Shaping a nanobody against a MarR family regulator

The surface this nanobody covers combines helices, which offer leucines among polar and positively charged side chains, with tyrosine-bearing strands and neighbouring loops. It belongs to a MarR family EPS-associated transcriptional regulator from Betaproteobacteria.

Target sequence: MAYCVQSLNAGAALDSISAEETHLRVLRLIEVNPEMSQRELAEALGVSLGKTNYCLKALLDRGLIKVQNFRNSKNKAAYAYYLTPEGMRRKAGLTAGFLKRKIAEYQLLKREIELLKAEAGRMTDTET

Starting nanobody: EVQLVESGGGLVQAGGSLRLSCVASGITINGLNFAWYRQPPGNERDWVATIVFDETNYADSVKGRFTVSRDNAKNTLYLQMNSLEPEDTATYYCWDKDYDIWGQGTLVTVSS

Predicted complex (target, then binder):
């Protein structure tokens, strides 16, 4: 996934915002569902298996996630993905930044709605 | 269509070695999640080893004797089995977690 790699390596403003959101989704999916197959993760992300594989490899190489053996079980799940302490810090930073941006977007949308409500009220008053 | 085909099984004396192969078709093995399992006669399938990217893990009963590896150019997963014991006698299967696909297995018999 190009967004995962770009966010880890780049600071381009508009593409960085989209890539940071994708990174947060990847880290959240792994944290909540450590036993997901790469194919299941690709489906949840809406990208190809190859891009998912590339993104996971990049995160492993950067030390943000690790593969740990999950106890041998009859369901054959012998490994899982986990966030490292560095990965947890990265996720927390992305969460804070994303939250701040979403709050700003909400306030802007809220103001636009208030302006539309005021216009709709004036139109109603003049239609009598 | 994804298929896995194991080979390399046979009869071997205790203390001997064998290398099993699992050839994949319809999928590249690079970076995906694979495992080896074995089914001793009259018993359930037991996990043997796992490989995900460069991370490997082994059942306690085979640690230090078995090594899993892959050759991405040949799209093949390997199980190197050394210091074989009669208790290692089983049908060996490779398994792909991403597609939940099993091979048909290859029989290993270790004589005392």
């Amino acid at each position: 996934m190009a967004y995962c790699v770009q966010s880890l390596n780049a600071g381009a403003a508009l593409d960085s915002i989209s890539a940071e959101e994708t990174h947060l989704r990847v880290l959240r999916l792994i944290e909540v569902n450590p036993e997901m197959s790469q194919r299941e993760l690709a489906e949840a992300l809406g990208v190809s298996l190859g891009k998912t594989n590339y993104c996971l490899k990049a995160l492993l190489d950067r030390g943000l996630i690790k593969v740990q053996n999950f106890r041998n079980s009859k369901n054959k799940a012998a490994y899982a993905y986990y966030l490292t302490p560095e990965g947890m810090r990265r996720k927390a930073g992305l969460t804070a930044g994303f939250l701040k941006r979403k709050i700003a977007e909400y306030q802007l949308l809220k103001r636009e709605i208030e302006l539309l409500k005021a216009e709709a009220g004036r139109m109603t008053d003049t239609e009598t | 269509e994804v298929q896995l085909v194991e080979s390399g099984g046979g009869l071997v004396q205790a203390g001997g070695s064998l290398r099993l192969s699992c050839v994949a078709s319809g999928i590249t093995i690079n970076g995906l999640n694979f495992a080896w399992y074995r089914q001793p006669p009259g018993n359930e399938r037991d996990w043997v080893a796992t490989i995900v990217f460069d991370e490997t893990n082994y059942a306690d009963s085979v640690k230090g004797r078995f090594t899993v590896s892959r050759d991405n150019a040949k799209n093949t997963l390997y199980l190197q089995m050394n210091s074989l014991e009669p208790e290692d006698t089983a049908t060996y299967y490779c398994w792909d977690k991403d597609y939940d696909i099993w091979g048909q297995g290859t029989l290993v018999t270790v004589s005392s």

All structures and binding outcomes here are computed, not measured. Numbering runs sequentially along each chain, without an antibody scheme. Each design alters the parent sequence, meaning the best binder so far. Changed residues always belong to the binder, and the residues they touch belong to the target.

In CDR1, N30 grazes target N53. In CDR3, K97 hydrogen-bonds to the target's E35 backbone and rests on Y79. Does N30→S + K97→R retain less affinity than the starting sequence?

Result: No, it is predicted to hold more, and becomes the parent sequence. S30 makes a backbone hydrogen bond to N53. R97 bonds to the backbones of both E35 and Y79, and binder residues 55 to 57 gain backbone bonds to Y79. Arginine's broad guanidinium group may help by bridging loop and strand.

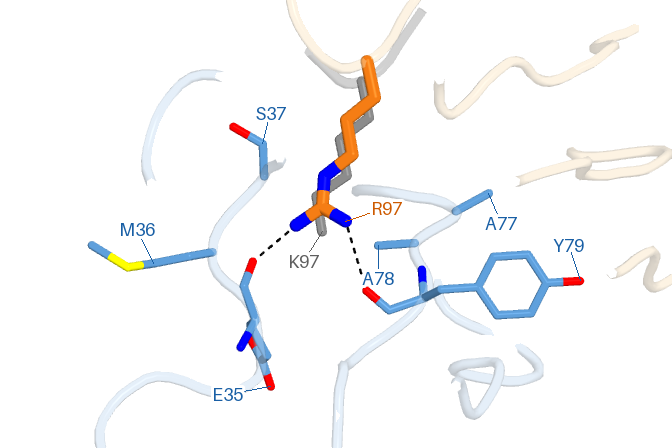
K97→R near target E35, S37 and Y79, with the old side chain gray, the new one orange and target residues blue. Each close-up shows one of several predicted models, with close polar atoms joined by dashes; some don't hold up in repeat predictions, and the text doesn't count them.

L32 lies against target Q38 and L49, and Y99 against R39 and L49. How would L32→I + Y99→G change the interaction?

Result: It would greatly weaken predicted binding, and no reliable complex emerges. Glycine probably leaves R39 and L49 without the cover a ring provides.

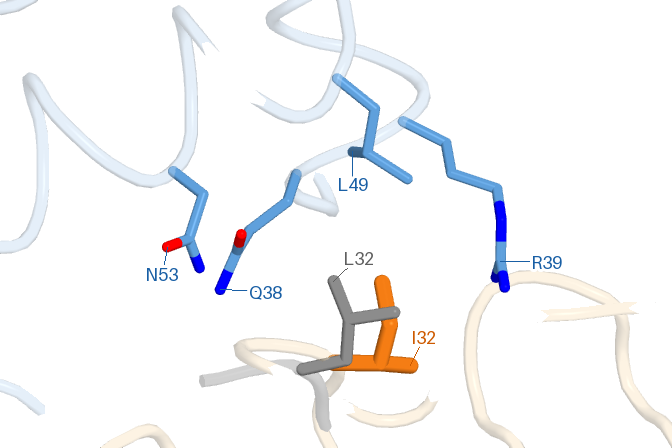
L32→I near target Q38 and L49.

N33 brushes target A78 and Y79, while F53 in CDR2 sits against L56, K57 and L60. How does binding shift, if at all, with N33→A + F53→S?

Result: It shifts sharply downward in the prediction, with no dependable placement. Serine is likely too small and polar for the leucine patch.

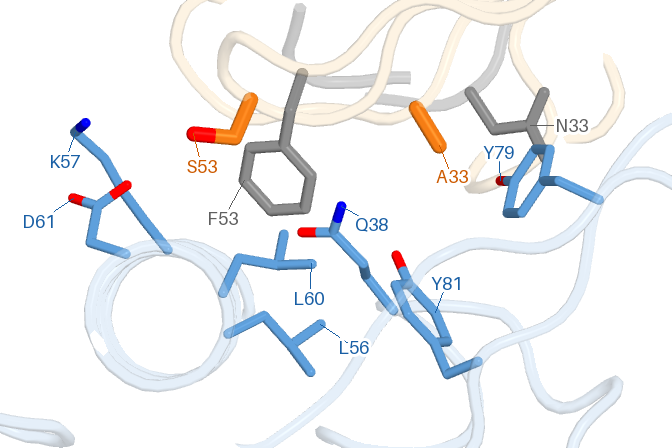
F53→S and N33→A with target L56, K57, L60 and Y79.

R97 links the target's E35 and Y79 backbones, and Y99 covers R39 and L49. Gain, loss or no change from R97→I + Y99→N?

Result: A predicted loss. I97 touches Y79, but its side chain cannot hydrogen-bond, while N99 bonds to R39 and leaves L49. Either sacrifice could be responsible.

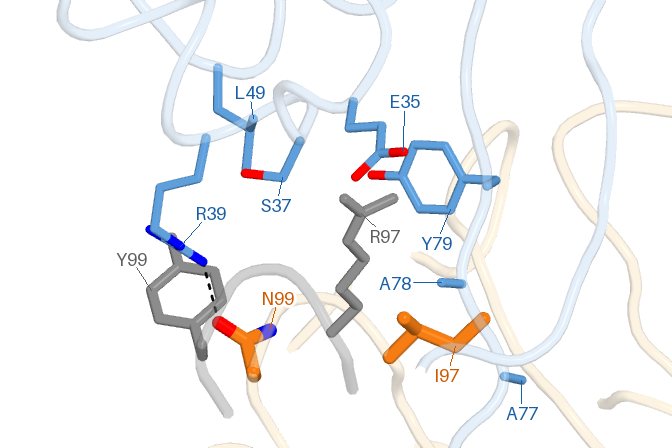
R97→I and Y99→N with target E35, R39, L49 and Y79.

T28 has no lasting target contact, while Y99 leans on R39 and L49. Does T28→D + Y99→F bring about stronger binding?

Result: Yes, stronger binding is predicted, and both changes are kept. D28 stays out of contact, F99 keeps the same partners, and binder D98 gains a hydrogen bond to target S37. The ring at 99 apparently serves without its hydroxyl.

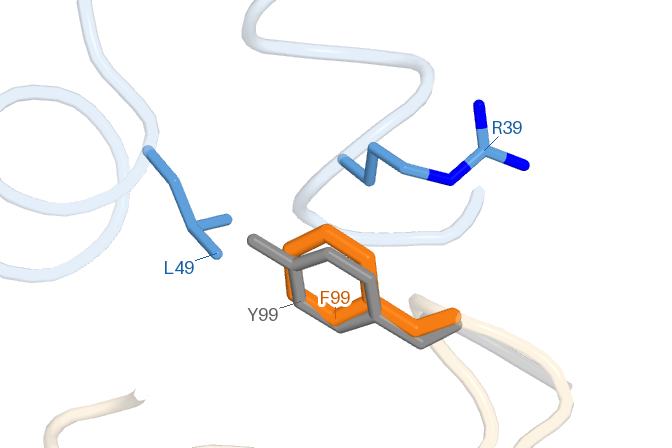
Y99→F beside target R39 and L49.

L32 meets target Q38 and L49, and R97 holds the E35 and Y79 backbones. If L32→N + R97→F were the only difference from the parent sequence, would binding remain the same?

Result: No, it is expected to decrease steeply. N32 only skims L49 and N53, and F97 lies on A77, A78 and Y79. Nonpolar contact seems a poor substitute for arginine's hydrogen bonds.

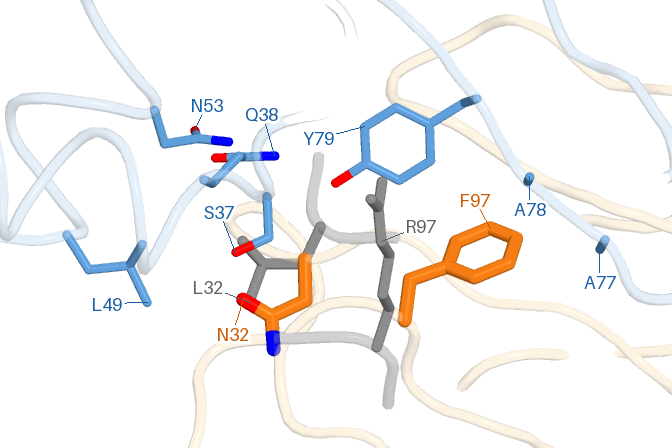
R97→F and L32→N with target Q38, L49, A78 and Y79.

V52 touches target Y79, N57 hydrogen-bonds to N69 and Y79, and D98 bonds to S37 and the Q38 and R39 backbones. Does V52→L + N57→S + D98→E retain less affinity than the parent sequence?

Result: No, its modelled affinity is higher, and all three changes carry forward. L52 reaches V67, Y79 and Y81, plausibly filling the strand surface better. S57 trades the N69 bond for another to Y79, and E98 keeps the backbone bonds. Binder D100 also gains a salt bridge to target K74.

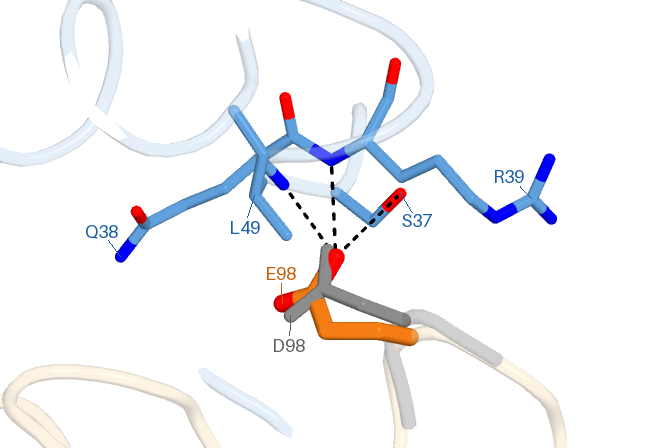
D98→E beside target S37, Q38 and R39.

L32 contacts target Q38 and L49, while F53 spans N53, L56, K57 and L60. How would L32→A + F53→L change the interaction?

Result: It would weaken it severely in the model, leaving the binder's position uncertain. Both side chains remain nonpolar but shrink, suggesting that size and shape matter too.

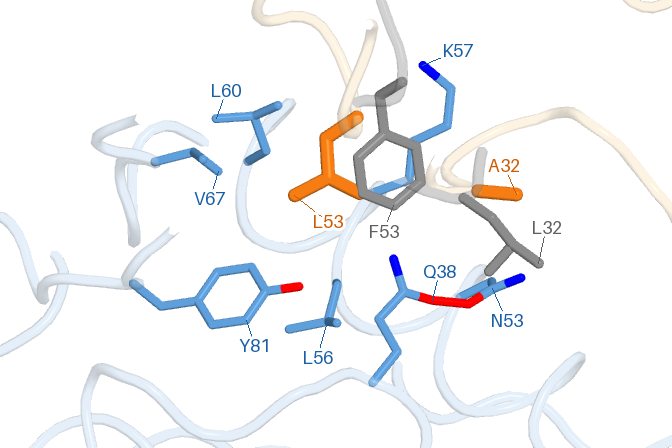
F53→L and L32→A with target Q38, L56, K57 and L60.

N33 bonds to the target's Y79 backbone, R97 to those of E35 and Y79, and D100 forms salt bridges with K74 and K76. Which way, if any, does binding shift with N33→P + R97→K + D100→Q?

Result: Far downward, by prediction. P33 and K97 touch Y79 without the former hydrogen bonds, and Q100 has no stable partner. The missing backbone bonds are a likely cost, even with the charge at 97 preserved.

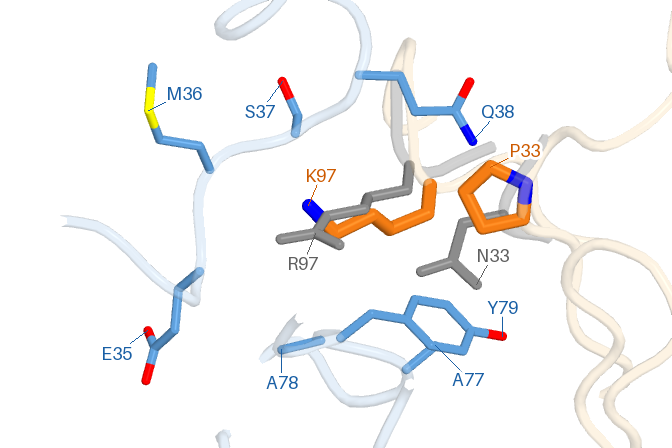
R97→K and N33→P with target E35, A78 and Y79.

I51 hardly reaches target Y79, and D54 pairs with the positive K57. Gain, loss or no change from I51→Y + D54→H?

Result: A large computed loss, with no trustworthy arrangement. Histidine probably forfeits the salt bridge, and tyrosine may crowd the nanobody's own fold.

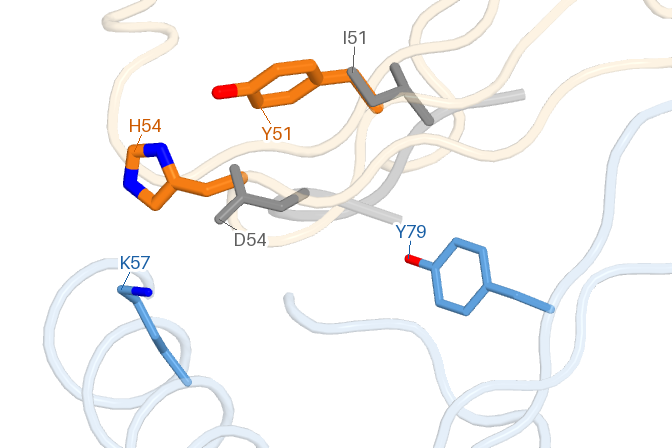
D54→H and I51→Y with target K57 and Y79.

L52 covers target V67, Y79 and Y81, and F53 covers N53, L56, K57 and L60. Does L52→F + F53→H bring about stronger binding?

Result: No, predicted binding weakens. F52 keeps the same partners. H53 hydrogen-bonds to Q38 and Y81 and still touches L60, but leaves L56 and K57, and binder D54 loses its salt bridge. The new bonds apparently fail to repay the looser hold on the helix.

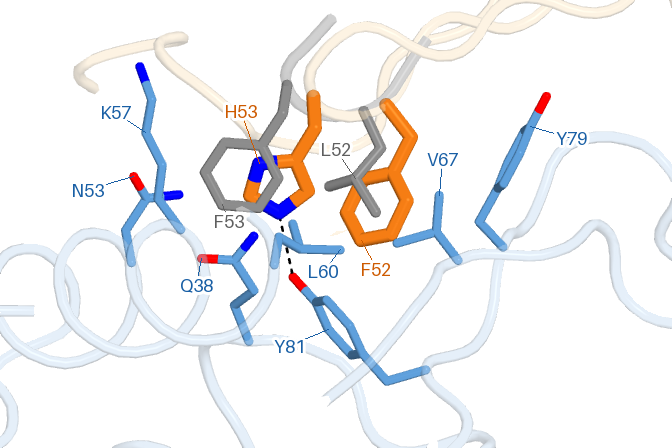
F53→H and L52→F with target Q38, L60, V67 and Y81.

F53 rests on the target's L56 and L60 patch, and T56 makes a backbone hydrogen bond to Y79. With F53→T + T56→V as the only difference, would binding remain the same?

Result: No, it would fall greatly by prediction, without a well-defined complex. Threonine likely cannot cover the patch as a phenyl ring does.

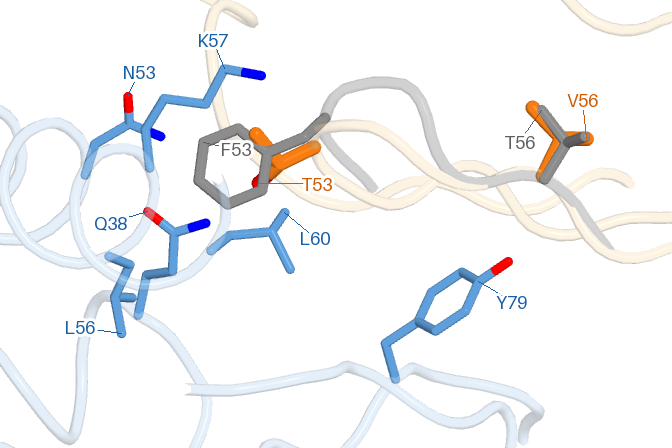
F53→T and T56→V, with the variant laid onto the earlier design's pose, near target L56, L60 and Y79.

S30 makes a backbone bond to target N53, N33 touches A78 and bonds to Y79, and S57 touches N69 and also bonds to Y79. Does S30→N + N33→S + S57→N retain less affinity?

Result: Yes, it is predicted to retain less. N30 keeps its backbone bond, but S33 merely touches Y79 and N57 only grazes N69. Lost hydrogen bonding around Y79 is the probable cause.

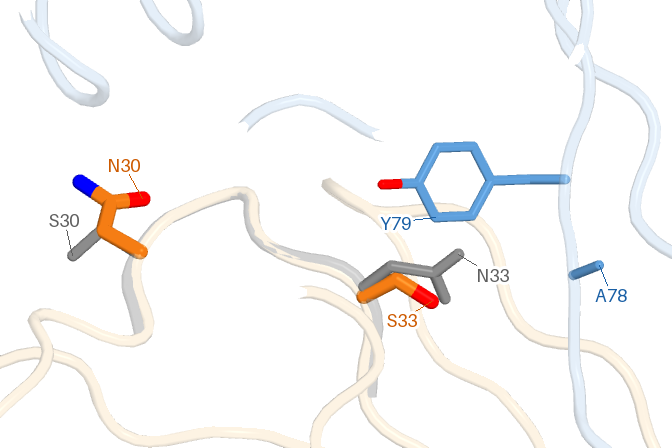
N33→S and S30→N with target A78 and Y79.

F34 has no persistent target contact, while D100 pairs with K74 and K76. How would F34→M + D100→N change the interaction?

Result: It would strengthen it in the model, and this design becomes the parent sequence. Neither new residue steadily touches the target. Binder N33, Y37 and W47 gain contacts with the target's K76 and A77 loop, while binder L32 eases away from Q38 and L49. The nanobody may settle differently, though the contacts do not clearly explain the gain.

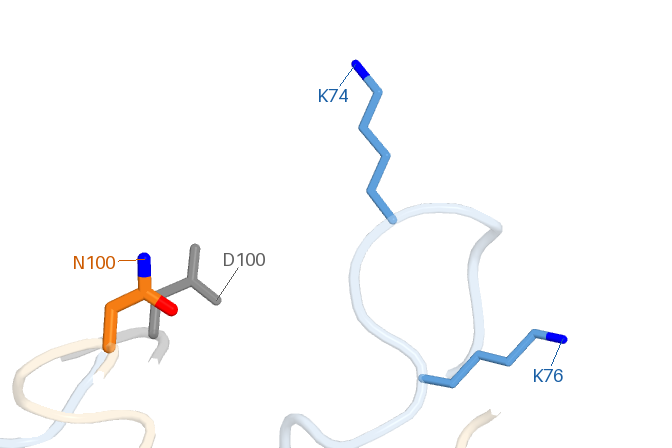
D100→N with target K74 and K76.

G31 makes backbone bonds to target Q38 and N53, I51 skims Y79, and E55 lies on V67 and Y79 with a backbone bond to the latter. How does binding shift, if at all, with G31→N + I51→W + E55→L?

Result: Computed binding shifts steeply downward. N31 keeps the Q38 bond and touches L49, but W51 and L55 lack steady partners. Binder positions 30, 31 and 33 all lose hydrogen bonds, suggesting that CDR1 is displaced.

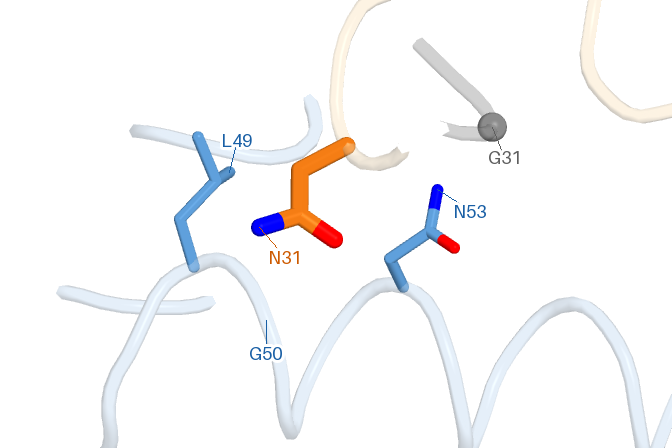
G31→N, with the old binder laid onto the new pose, near target L49, G50 and N53.

T50 bonds to the target's A77 backbone, and S57 bonds to Y79 while touching N69. Gain, loss or no change from T50→I + S57→Y?

Result: A large predicted loss. I50 lies against A77, A78 and Y79, and Y57 against N69, but neither hydrogen-bonds. Small hydroxyl side chains seem better suited here.

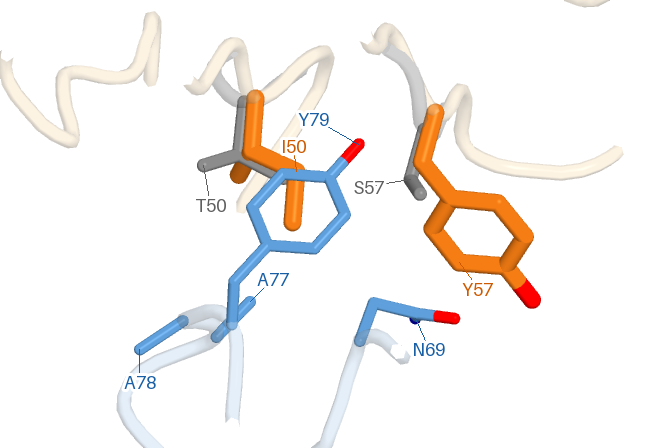
T50→I and S57→Y with target N69, A77 and Y79.

G31 and T56 use their backbones to bond to the target, G31 to Q38 and N53 and T56 to Y79, while N33 bonds to the A77 and Y79 backbones. Does G31→D + N33→R + T56→I bring about stronger binding?

Result: No, modelled binding is far weaker, and no convincing fit appears. Larger, charged residues may obstruct CDR1's close approach.

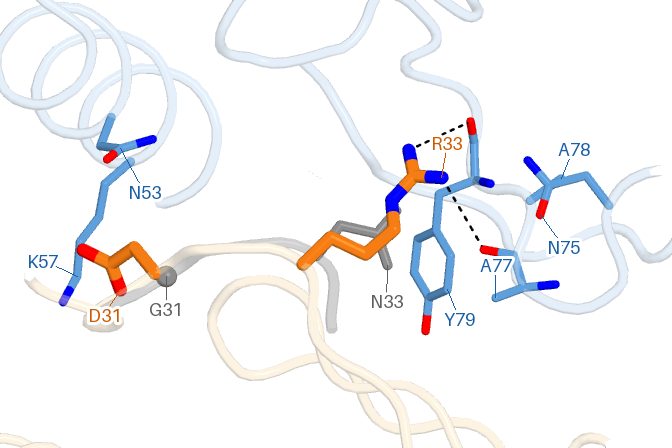
N33→R and G31→D with target N53, A77 and Y79.

L32 now only brushes target Q38 and N53, while R97 still bridges E35 and Y79. If L32→N + R97→Y were the only difference, would binding remain the same?

Result: No, a large decrease is predicted. N32 touches as lightly as leucine does, while Y97 rests on S37 without the bridge. Binder N33 and T50 also lose hydrogen bonds, so removing arginine may unsettle a wider network.

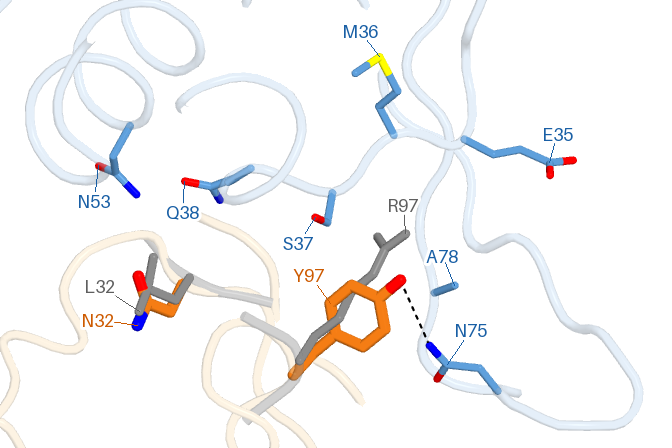
R97→Y and L32→N with target E35, S37, Q38 and N53.

N33 bonds to the target backbone at A77 and Y79, and E98 at Q38 and R39. How would N33→L + E98→L change the interaction?

Result: It is expected to weaken it greatly, and the complex cannot be modelled reliably. Leucine side chains cannot hydrogen-bond, which probably leaves those backbone groups unsatisfied.

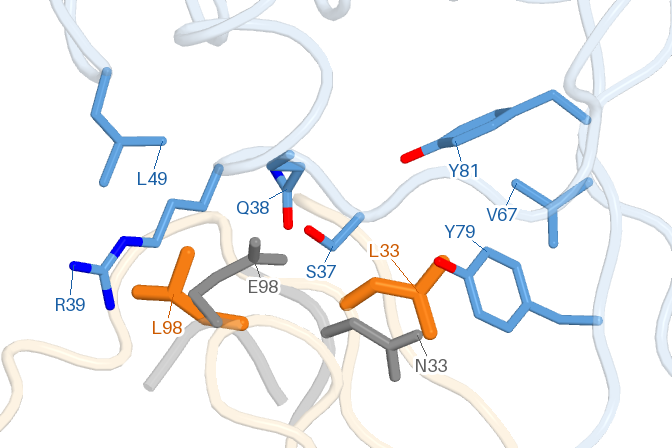
E98→L and N33→L with target Q38, R39 and Y79.

The best design overall carries T28→D + N30→S + F34→M + V52→L + N57→S + K97→R + D98→E + Y99→F + D100→N. Its interface is modelled with confidence, and it is predicted to bind far better than the start.

Final sequence: EVQLVESGGGLVQAGGSLRLSCVASGIDISGLNMAWYRQPPGNERDWVATILFDETSYADSVKGRFTVSRDNAKNTLYLQMNSLEPEDTATYYCWDREFNIWGQGTLVTVSS

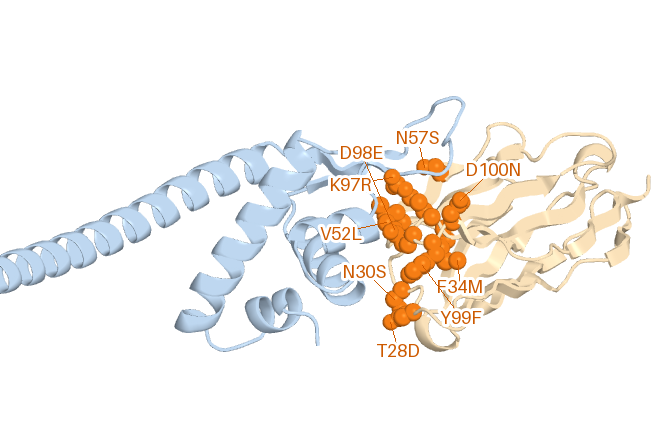
The whole final complex, with the target pale blue, the binder pale orange and side chains that differ from the start as orange spheres.

What does this target want from a binder? Because changes always come in groups, individual roles are inferred. The predictions favor polar side chains that meet its exposed backbone: arginine at binder position 97 for target E35 and Y79, asparagine at 33 and threonine at 50 for the stretch from A77 to Y79, and an acidic residue at 98 for Q38 and R39. Serine at 57 adds bonding to Y79, and glycine at 31 seems to allow a close approach.

They also favor well-fitted nonpolar cover: phenylalanine at binder position 53 over target L56 and L60, leucine at 52 over V67, Y79 and Y81, and an aromatic ring at 99 over R39 and L49. Aspartate at 54 complements target K57, whereas the salt bridges from binder position 100 appear dispensable.

The predictions disfavor smaller or more polar residues in place of the phenylalanines at 53 and 99, replacing R97 even with lysine, adding bulk at 31 or 51, and trading hydrogen-bonding side chains for greasy ones. Every design that replaces L32 also fares poorly, although its companion changes could account for that.